Designing a minibinder against a Geomicrobium phosphatase

A glutamine in a surface loop marks this site on the low molecular weight protein tyrosine phosphatase from Geomicrobium. Near it lie other loops and a helical patch bearing valine and leucine. The binder is a helical miniprotein of 65 residues. All structures here are computed, so every effect on binding is a prediction and not a measurement.

Target sequence: MTSVLFVCTGNTCRSPMAEALLKKANPELTVRSAGIQAMVGASAAKHSRMIVREKGQSLEQHTSTQINEPLLDKSDVVLTMTRSHRDVLHRLYPEYKERIFTLSEFGETDEEVTDPIGGDLAEYRTTAEQLERLLQKIQHKLV

Starting binder: HMSDEELRELGEALSKAIFDNLETNGMTLEAMHRHNAIMEEMTQKAEAGKGTPEELVAELKRRIQ

This is the structural model for those sequences.
Amino acid sequence: MTSVLFVCTGNTCRSPMAEALLKKANPELTVRSAGIQAMVGASAAKHSRMIVREKGQSLEQHTSTQINEPLLDKSDVVLTMTRSHRDVLHRLYPEYKERIFTLSEFGETDEEVTDPIGGDLAEYRTTAEQLERLLQKIQHKLV
Amino acid sequence: HMSDEELRELGEALSKAIFDNLETNGMTLEAMHRHNAIMEEMTQKAEAGKGTPEELVAELKRRIQ
Repeated sequence: MTSVLFVCTGNTCRSPMAEALLKKANPELTVRSAGIQAMVGASAAKHSRMIVREKGQSLEQHTSTQINEPLLDKSDVVLTMTRSHRDVLHRLYPEYKERIFTLSEFGETDEEVTDPIGGDLAEYRTTAEQLERLLQKIQHKLV
Repeated sequence: HMSDEELRELGEALSKAIFDNLETNGMTLEAMHRHNAIMEEMTQKAEAGKGTPEELVAELKRRIQ
């Protein structure tokens, strides 16, 4: 059973949507998400909850998690939203470098996941569509 | 008197400020933990009505430099 960890900055906007979308498409995978600088226990963003609900999943129980070594230890692959996230994690956790990729890099493309923070529902929906496309490119590597 | 959503948005701005600093300066895990404690302090001030979002972000930015 492959274990995947999605990472963004706060674990409220992008990585919770990625987690929910991959679980929906691949219920057999173990999928988690975390933030590099999370307000631990925070709920997912309102718009992220709305988008995920539209797709038949729920983030209503999501609470943000700070990335840490135990979480990295139990993850086979760590997928970050941007190159900046990857580079920070490589610096902070050099022993885990070979497990940590951008979602785009893992999907052999250059596209970074845009940050919808401060945007309206349409911007979050665009980000979710981007995530779905990127996840489709990488799913064969996980199953 | 911030709503739950406004407080979450403040938290995201504070988190971004710390992340931008880490990205630029190559911080250690110890610095990351110190910066998280400052973020928690700013959040508590906001909950107590002790500062505007803009003031609290500016204070965090000063303290993590």

At the start, binder Ser15, Ile18 and Leu22 in the first helix lie against that glutamine, target Gln37, while binder Phe19 fits between the target's loops and its helical patch. Every replacement is made in the binder, and each design is compared with the incumbent, the best design so far.

Does the Glu12Ala/Asn36Ile design show enhanced predicted affinity over the starting binder?

Result: No, diminished. Binder Glu12 hydrogen bonds to target Thr12 and rests against target Ile117, while binder Asn36 only grazes target Gln37 and Gln66. The new design cannot be placed reliably on the target. Alanine may be too short to cover the surface that glutamate reaches, but either replacement could be responsible.

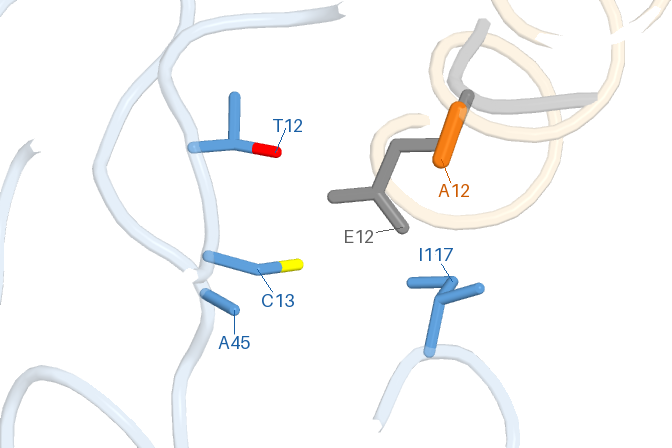
Glu12Ala near target Thr12 and Ile117, with the old side chain in gray, the new one in orange and target residues in blue. In every panel, a dashed line is a polar contact in that particular model; only those that persist from model to model count as bonds in the text.

Consider Glu5Trp/Glu12Lys. Does it raise, lower, or preserve predicted binding?

Result: It lowers it. Binder Glu5, early in the first helix, only brushes target Lys46. Removing both glutamates and adding a lysine makes this stretch more positive, which may suit it poorly beside a target lysine. With no dependable model of the complex, that remains a guess.

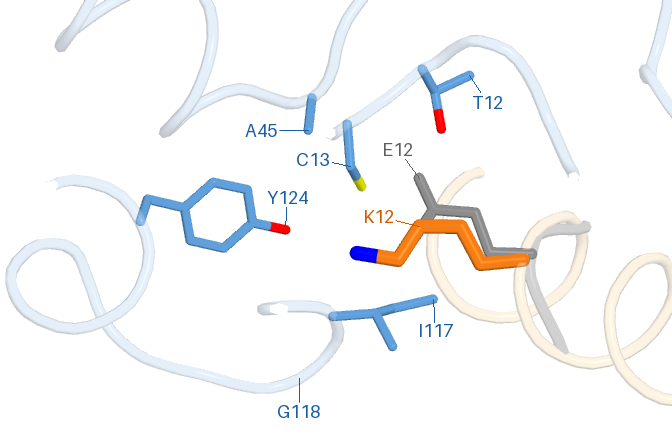
Glu12Lys, overlaid on the incumbent's pose, near target Thr12, Ile117 and Tyr124.

How would you characterise the impact of Phe19Ser on the bound state?

Result: The modelled bound state is destabilised. The ring of binder Phe19 nestles among target Thr9, Ile36, Ser84, His85 and Val88. A small, polar serine probably leaves that space unfilled, although its own contacts are uncertain.

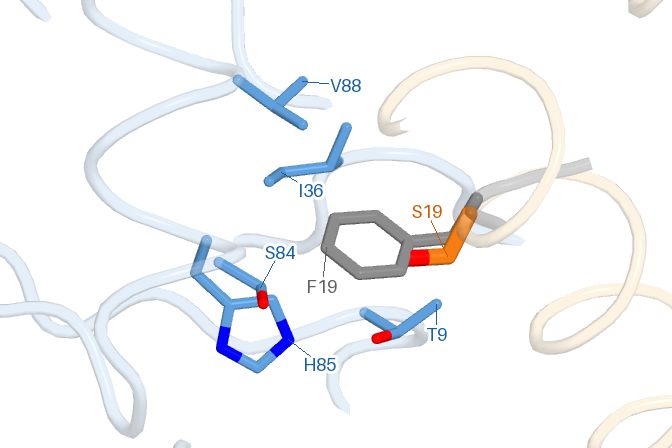
Phe19Ser, overlaid on the incumbent's pose, among target Thr9, Ile36, Ser84, His85 and Val88.

What does Leu22Gln/Met32Asn do to binding?

Result: It is predicted to weaken binding. Binder Leu22 leans on target Gln37, and its backbone hydrogen bonds to target Arg91. Binder Met32, in the second helix, lightly touches target Ile36 and Leu92, among others. Polar amides may be poor partners for this partly hydrophobic surface, but no trustworthy pose emerges to show it.

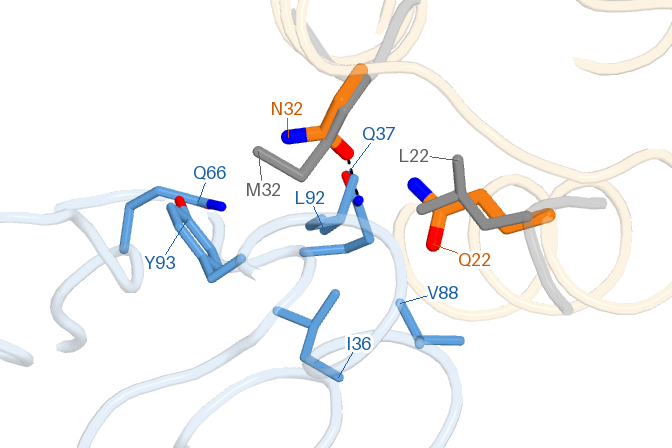
Leu22Gln/Met32Asn near target Ile36, Gln37, Val88 and Leu92.

Does the Leu22Phe/Leu29Arg design show enhanced predicted affinity over the incumbent?

Result: No, comparable. Binder Phe22 trades the leucine's contacts for packing against target Ile36 and Val88. In the second helix, binder Arg29 still lies against target Leu92 and Tyr93, adding salt bridges to target Glu69 and Glu95 and a hydrogen bond to the backbone of target Leu92. The cost of stripping water from those charges may offset the gain. The starting binder remains the incumbent.

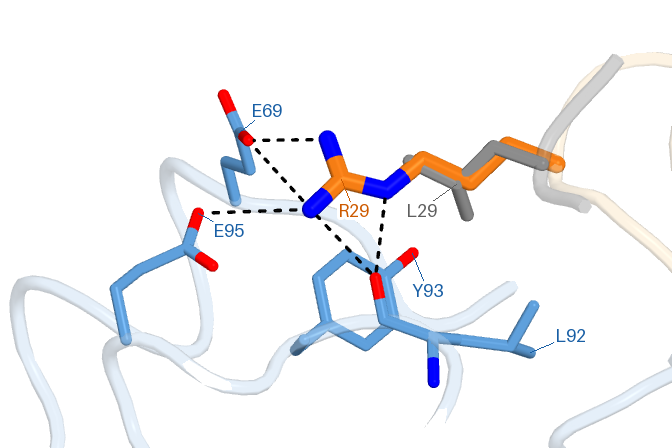
Leu29Arg with target Glu69, Leu92, Tyr93 and Glu95.

Consider Glu12Tyr/Phe19Tyr. Does it raise, lower, or preserve binding?

Result: It lowers predicted binding. One tyrosine replaces the glutamate that bonds to target Thr12, and the other adds a hydroxyl to the ring beside target Ile36 and Val88. That hydroxyl may lack room or a polar partner, though the binder's placement is uncertain and this design alone cannot separate the two effects.

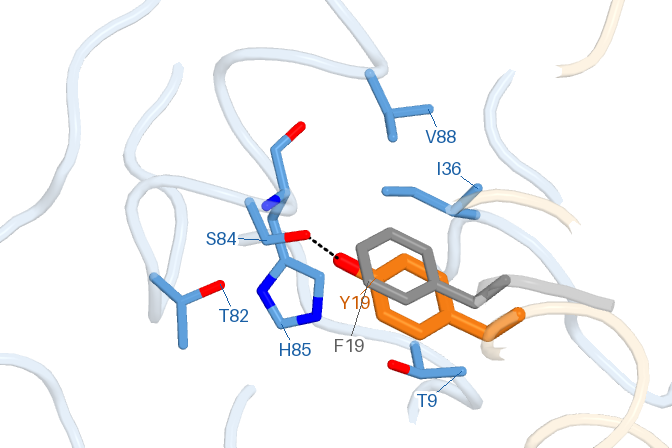
Phe19Tyr among target Thr9, Ile36, Thr82, His85 and Val88.

How would you characterise the impact of Gly11Leu on the bound state?

Result: The computed bound state is destabilised. Binder Gly11, in the first helix, just reaches target Met39. Having no side chain, glycine lets a helix approach closely, and leucine may hold it away. The modelled complex is too uncertain to confirm a clash.

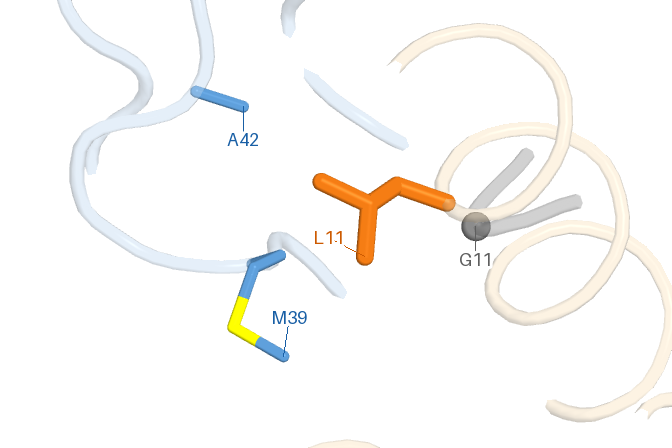
Gly11Leu facing target Met39 and Ala42.

What does Lys16Leu/Leu29Met do to binding?

Result: It is expected to weaken binding. Binder Lys16 skims target Thr9, and binder Leu29 sits against target Leu92 and Tyr93. The design loses a charge and gains a more flexible hydrophobic side chain, but it has no reliable pose, and the old contacts do not explain the decline.

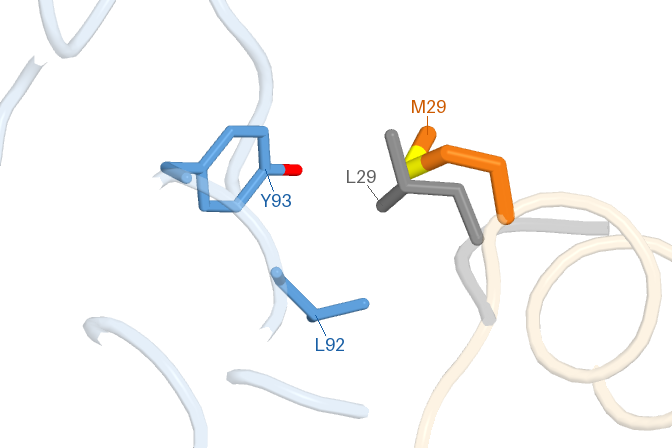
Leu29Met beside target Leu92 and Tyr93.

Does the Ile18Ala design show enhanced predicted affinity over the incumbent?

Result: Yes, greatly enhanced. Alanine touches target Gln37, as isoleucine does, but the surroundings shift. Binder Ser15 and Leu22 stop packing against that glutamine, the backbone of binder Met32 gains a hydrogen bond to it, and binder Met27 reaches target Val88 and Arg91. The smaller, helix-friendly side chain probably gives the glutamine room to settle between the binder's helices. Ile18Ala is carried forward.

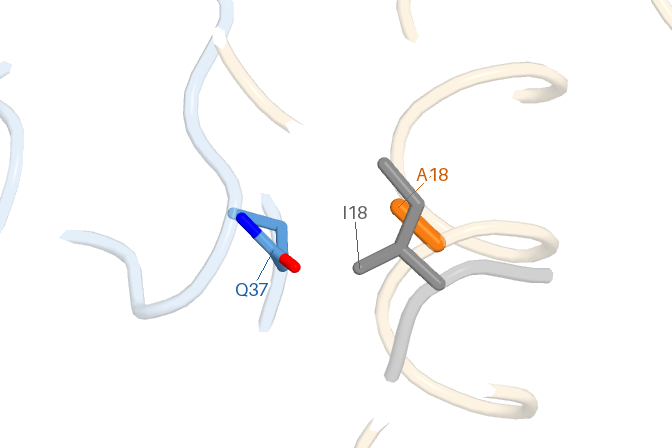
Ile18Ala beside target Gln37.

Consider Met32His. Does it raise, lower, or preserve binding?

Result: It lowers predicted binding sharply. In the incumbent, binder Met32 lies against target Ile36 while its backbone bonds to target Gln37. Histidine instead bonds to the backbone of target Ile36 and touches target Leu92. Binder His35 loses its packing on target Gln37, and binder Asn36 its hydrogen bond there, suggesting that the rigid, polar ring disturbs the fit around the glutamine.

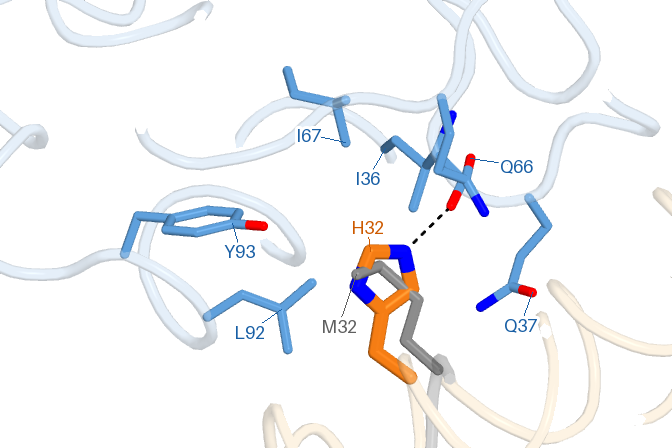
Met32His near target Ile36, Gln37, Gln66 and Leu92.

How would you characterise the impact of Glu5Lys/Leu22Tyr on the bound state?

Result: The modelled bound state is strongly destabilised. Binder Glu5 lies near target Lys46, and binder Leu22 now only skirts target Ile36, Gln37, Val88 and Leu92. Repulsion between lysines or a poorly accommodated tyrosine hydroxyl could each contribute, but there is no convincing pose from which to judge.

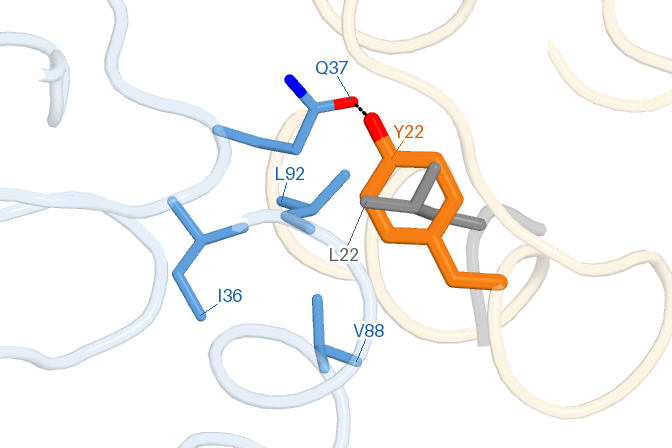
Leu22Tyr among target Ile36, Gln37, Val88 and Leu92.

What does Glu23Val do to binding?

Result: Nothing notable; predicted binding holds steady. Binder Glu23, late in the first helix, hydrogen bonds to target Ser84, whereas valine merely brushes target Val88. That bond seems to be worth little, perhaps because water can satisfy both partners just as well. The incumbent keeps its glutamate.

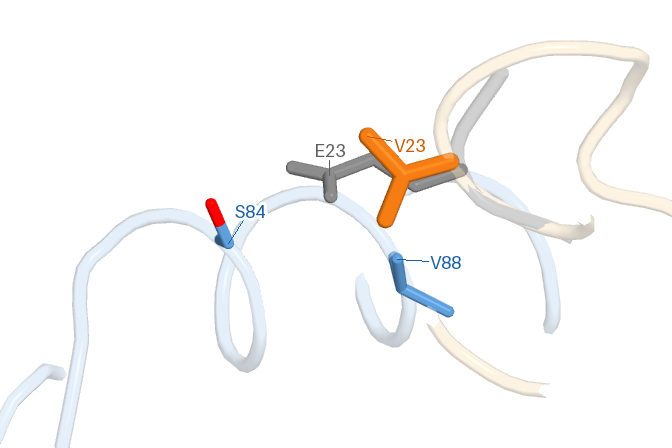
Glu23Val near target Ser84 and Val88.

Does the Met32Glu design show enhanced predicted affinity over the incumbent?

Result: No, greatly diminished. Glutamate gains a hydrogen bond to target Gln66 but gives up the packing on target Ile36 and the backbone bond to target Gln37. Binder His35 again loses its packing against target Gln37. As with histidine, a new polar contact apparently cannot make up for methionine's hydrophobic fit.

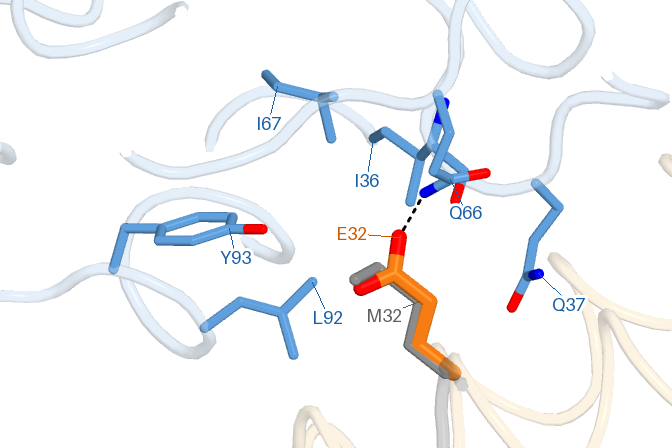
Met32Glu near target Ile36, Gln37, Gln66 and Ile67.

Consider Phe19Trp/Leu22Trp. Does it raise, lower, or preserve binding?

Result: It lowers expected binding by a wide margin. Binder Trp19 keeps the phenylalanine's neighbours, and binder Trp22 meets target Val88. Elsewhere, binder Met27 exchanges target Arg91 for Leu92, and the hydrogen bonds from binder Glu23 to target Ser84 and from binder Met32 to target Gln37 disappear. One or both bulky rings may wedge the binder out of position.

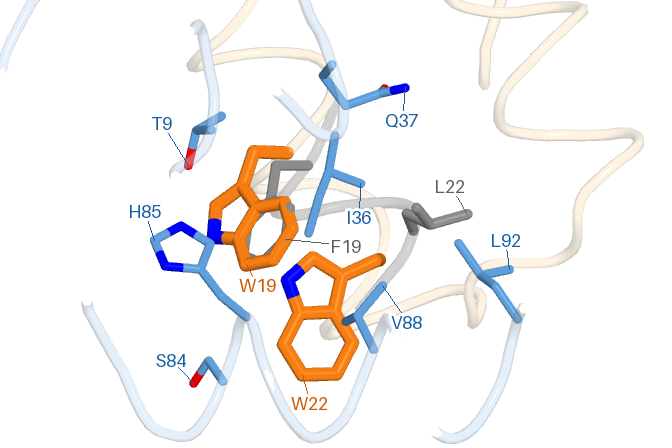
Phe19Trp/Leu22Trp among target Thr9, Ile36, Gln37, Ser84 and Val88.

How would you characterise the impact of Met27Ala on the bound state?

Result: The computed bound state is stabilised. Binder Met27, in the loop between the first two helices, lies across target Val88 and Arg91. Alanine touches target Leu92 instead, and binder Leu22 regains its packing against target Gln37. A shorter side chain plausibly lets the loop sit more snugly on the target's helix. Met27Ala joins Ile18Ala in the incumbent.

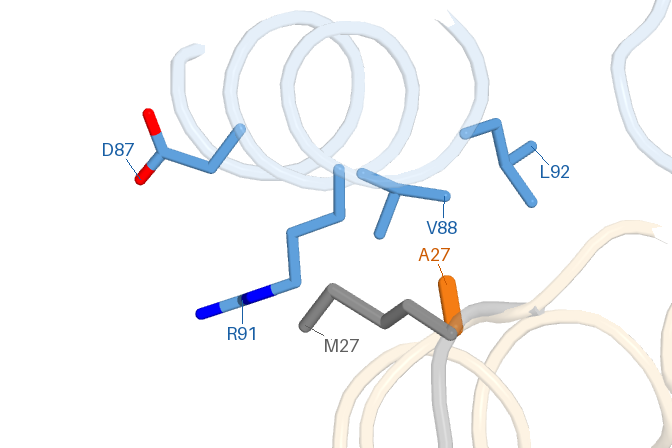
Met27Ala beside target Asp87, Val88, Arg91 and Leu92.

What does Glu12Tyr alone do to binding?

Result: Nothing notable; modelled binding stays about level. Tyrosine gives up the hydrogen bond to target Thr12 and lays its ring against target Thr12 and Ile117, so packing can apparently stand in for that bond. This casts suspicion on Phe19Tyr in the earlier pairing, although the incumbent has since changed. Binder Glu12 stays.

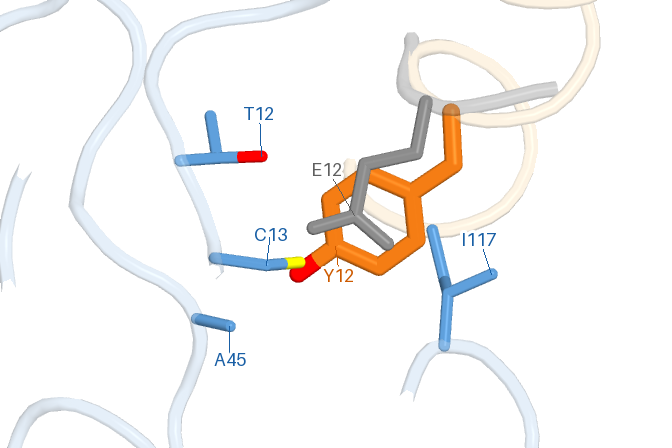
Glu12Tyr with target Thr12, Cys13, Ala45 and Ile117.

Does the Arg8Phe/Thr43Met design show enhanced predicted affinity over the incumbent?

Result: Yes, enhanced. Binder Arg8, in the first helix, touches target Ala45 but sits near the like charge of target Arg49. Phenylalanine removes that charge and covers target Thr12 as well as Ala45. In the second helix, binder Met43 keeps threonine's contact with target Met39, and binder Met32 now reaches target Ile67. Less repulsion and better hydrophobic packing may both help, but neither replacement is tested alone. Both are carried forward.

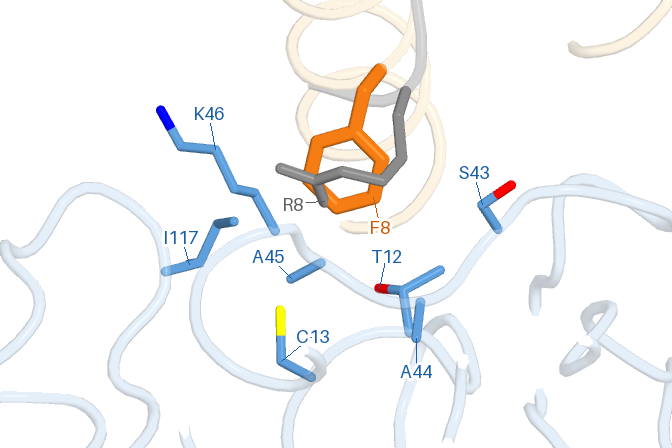
Arg8Phe near target Thr12, Ala45, Lys46 and Ile117.

Consider Glu40Asp. Does it raise, lower, or preserve binding?

Result: It preserves predicted binding. At this position in the binder's second helix, either acid makes only glancing contact with target Met39. Shortening a peripheral side chain while keeping its charge probably changes little that the target encounters. The incumbent stands.

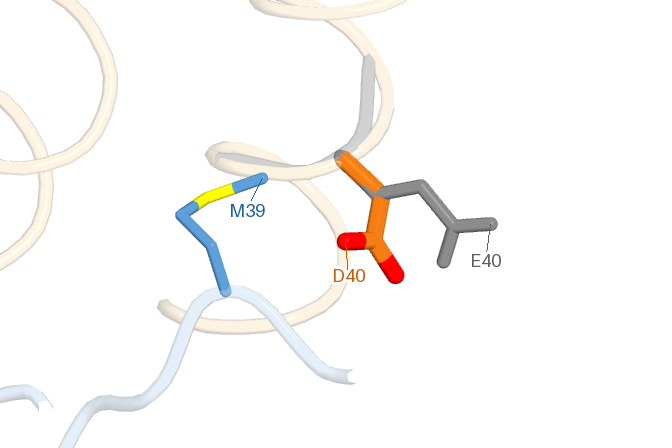
Glu40Asp near target Met39.

How would you characterise the impact of Glu12Ile/Met32His on the bound state?

Result: The modelled bound state is destabilised. Binder Ile12 keeps contact with target Ile117 but loses target Thr12. Binder His32 still touches target Leu92 and bonds to the backbone of target Ile36, but loses target Ile67 and the bond to Gln37. Although binder Ser15 gains packing on target Gln37, binder His35 loses its packing and Asn36 its hydrogen bond there. The resemblance to Met32His alone makes histidine a likely contributor, without clearing isoleucine.

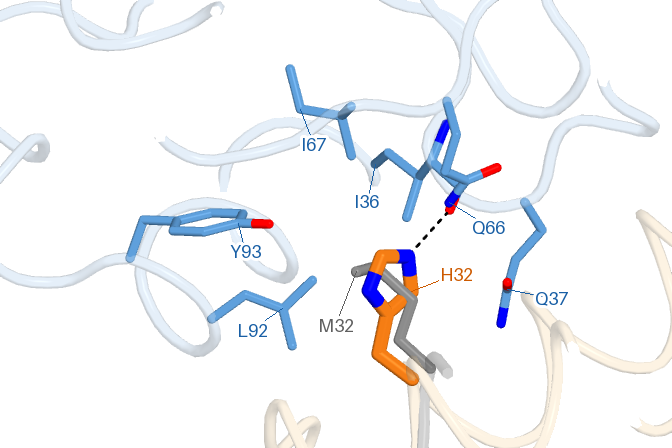
Met32His among target Ile36, Gln37, Ile67 and Leu92.

The best design overall is Arg8Phe/Ile18Ala/Met27Ala/Thr43Met. It is predicted to bind far better than the starting binder, and its interface is modelled with confidence.

Final binder: HMSDEELFELGEALSKAAFDNLETNGATLEAMHRHNAIMEEMMQKAEAGKGTPEELVAELKRRIQ

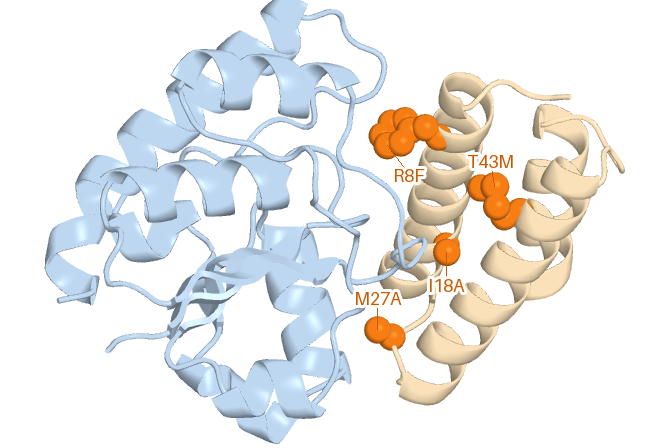
The final complex, with the target in pale blue, the binder in pale orange and the side chains of Arg8Phe/Ile18Ala/Met27Ala/Thr43Met as orange spheres.

What does this target want from a binder? Above all, the predictions favor room and hydrogen bond partners for target Gln37. A small alanine at binder position 18 appears to supply the room, while binder Ser15, His35, Asn36 and the backbone of Met32 supply the bonds. Position 32 does best with flexible, hydrophobic methionine, with histidine and glutamate each faring far worse.

Around this centre, the predictions favor phenylalanine at binder position 19 against target Ile36 and Val88, and small residues at binder positions 11 and 27. Leucine serves at binder positions 22 and 29, though phenylalanine and arginine there are tolerated as a pair. Binder Phe8 and Met43 are favored together, the first against target Thr12 and Ala45 and the second against target Met39. The hydrogen bonds of binder Glu12 and Glu23 look replaceable, since tyrosine and valine respectively do about as well.

The predictions argue against serine at binder position 19, leucine at 11, paired tryptophans at 19 and 22, and possibly a positive charge near target Arg49. At this site they reward a close fit more consistently than added bulk or extra polar contacts.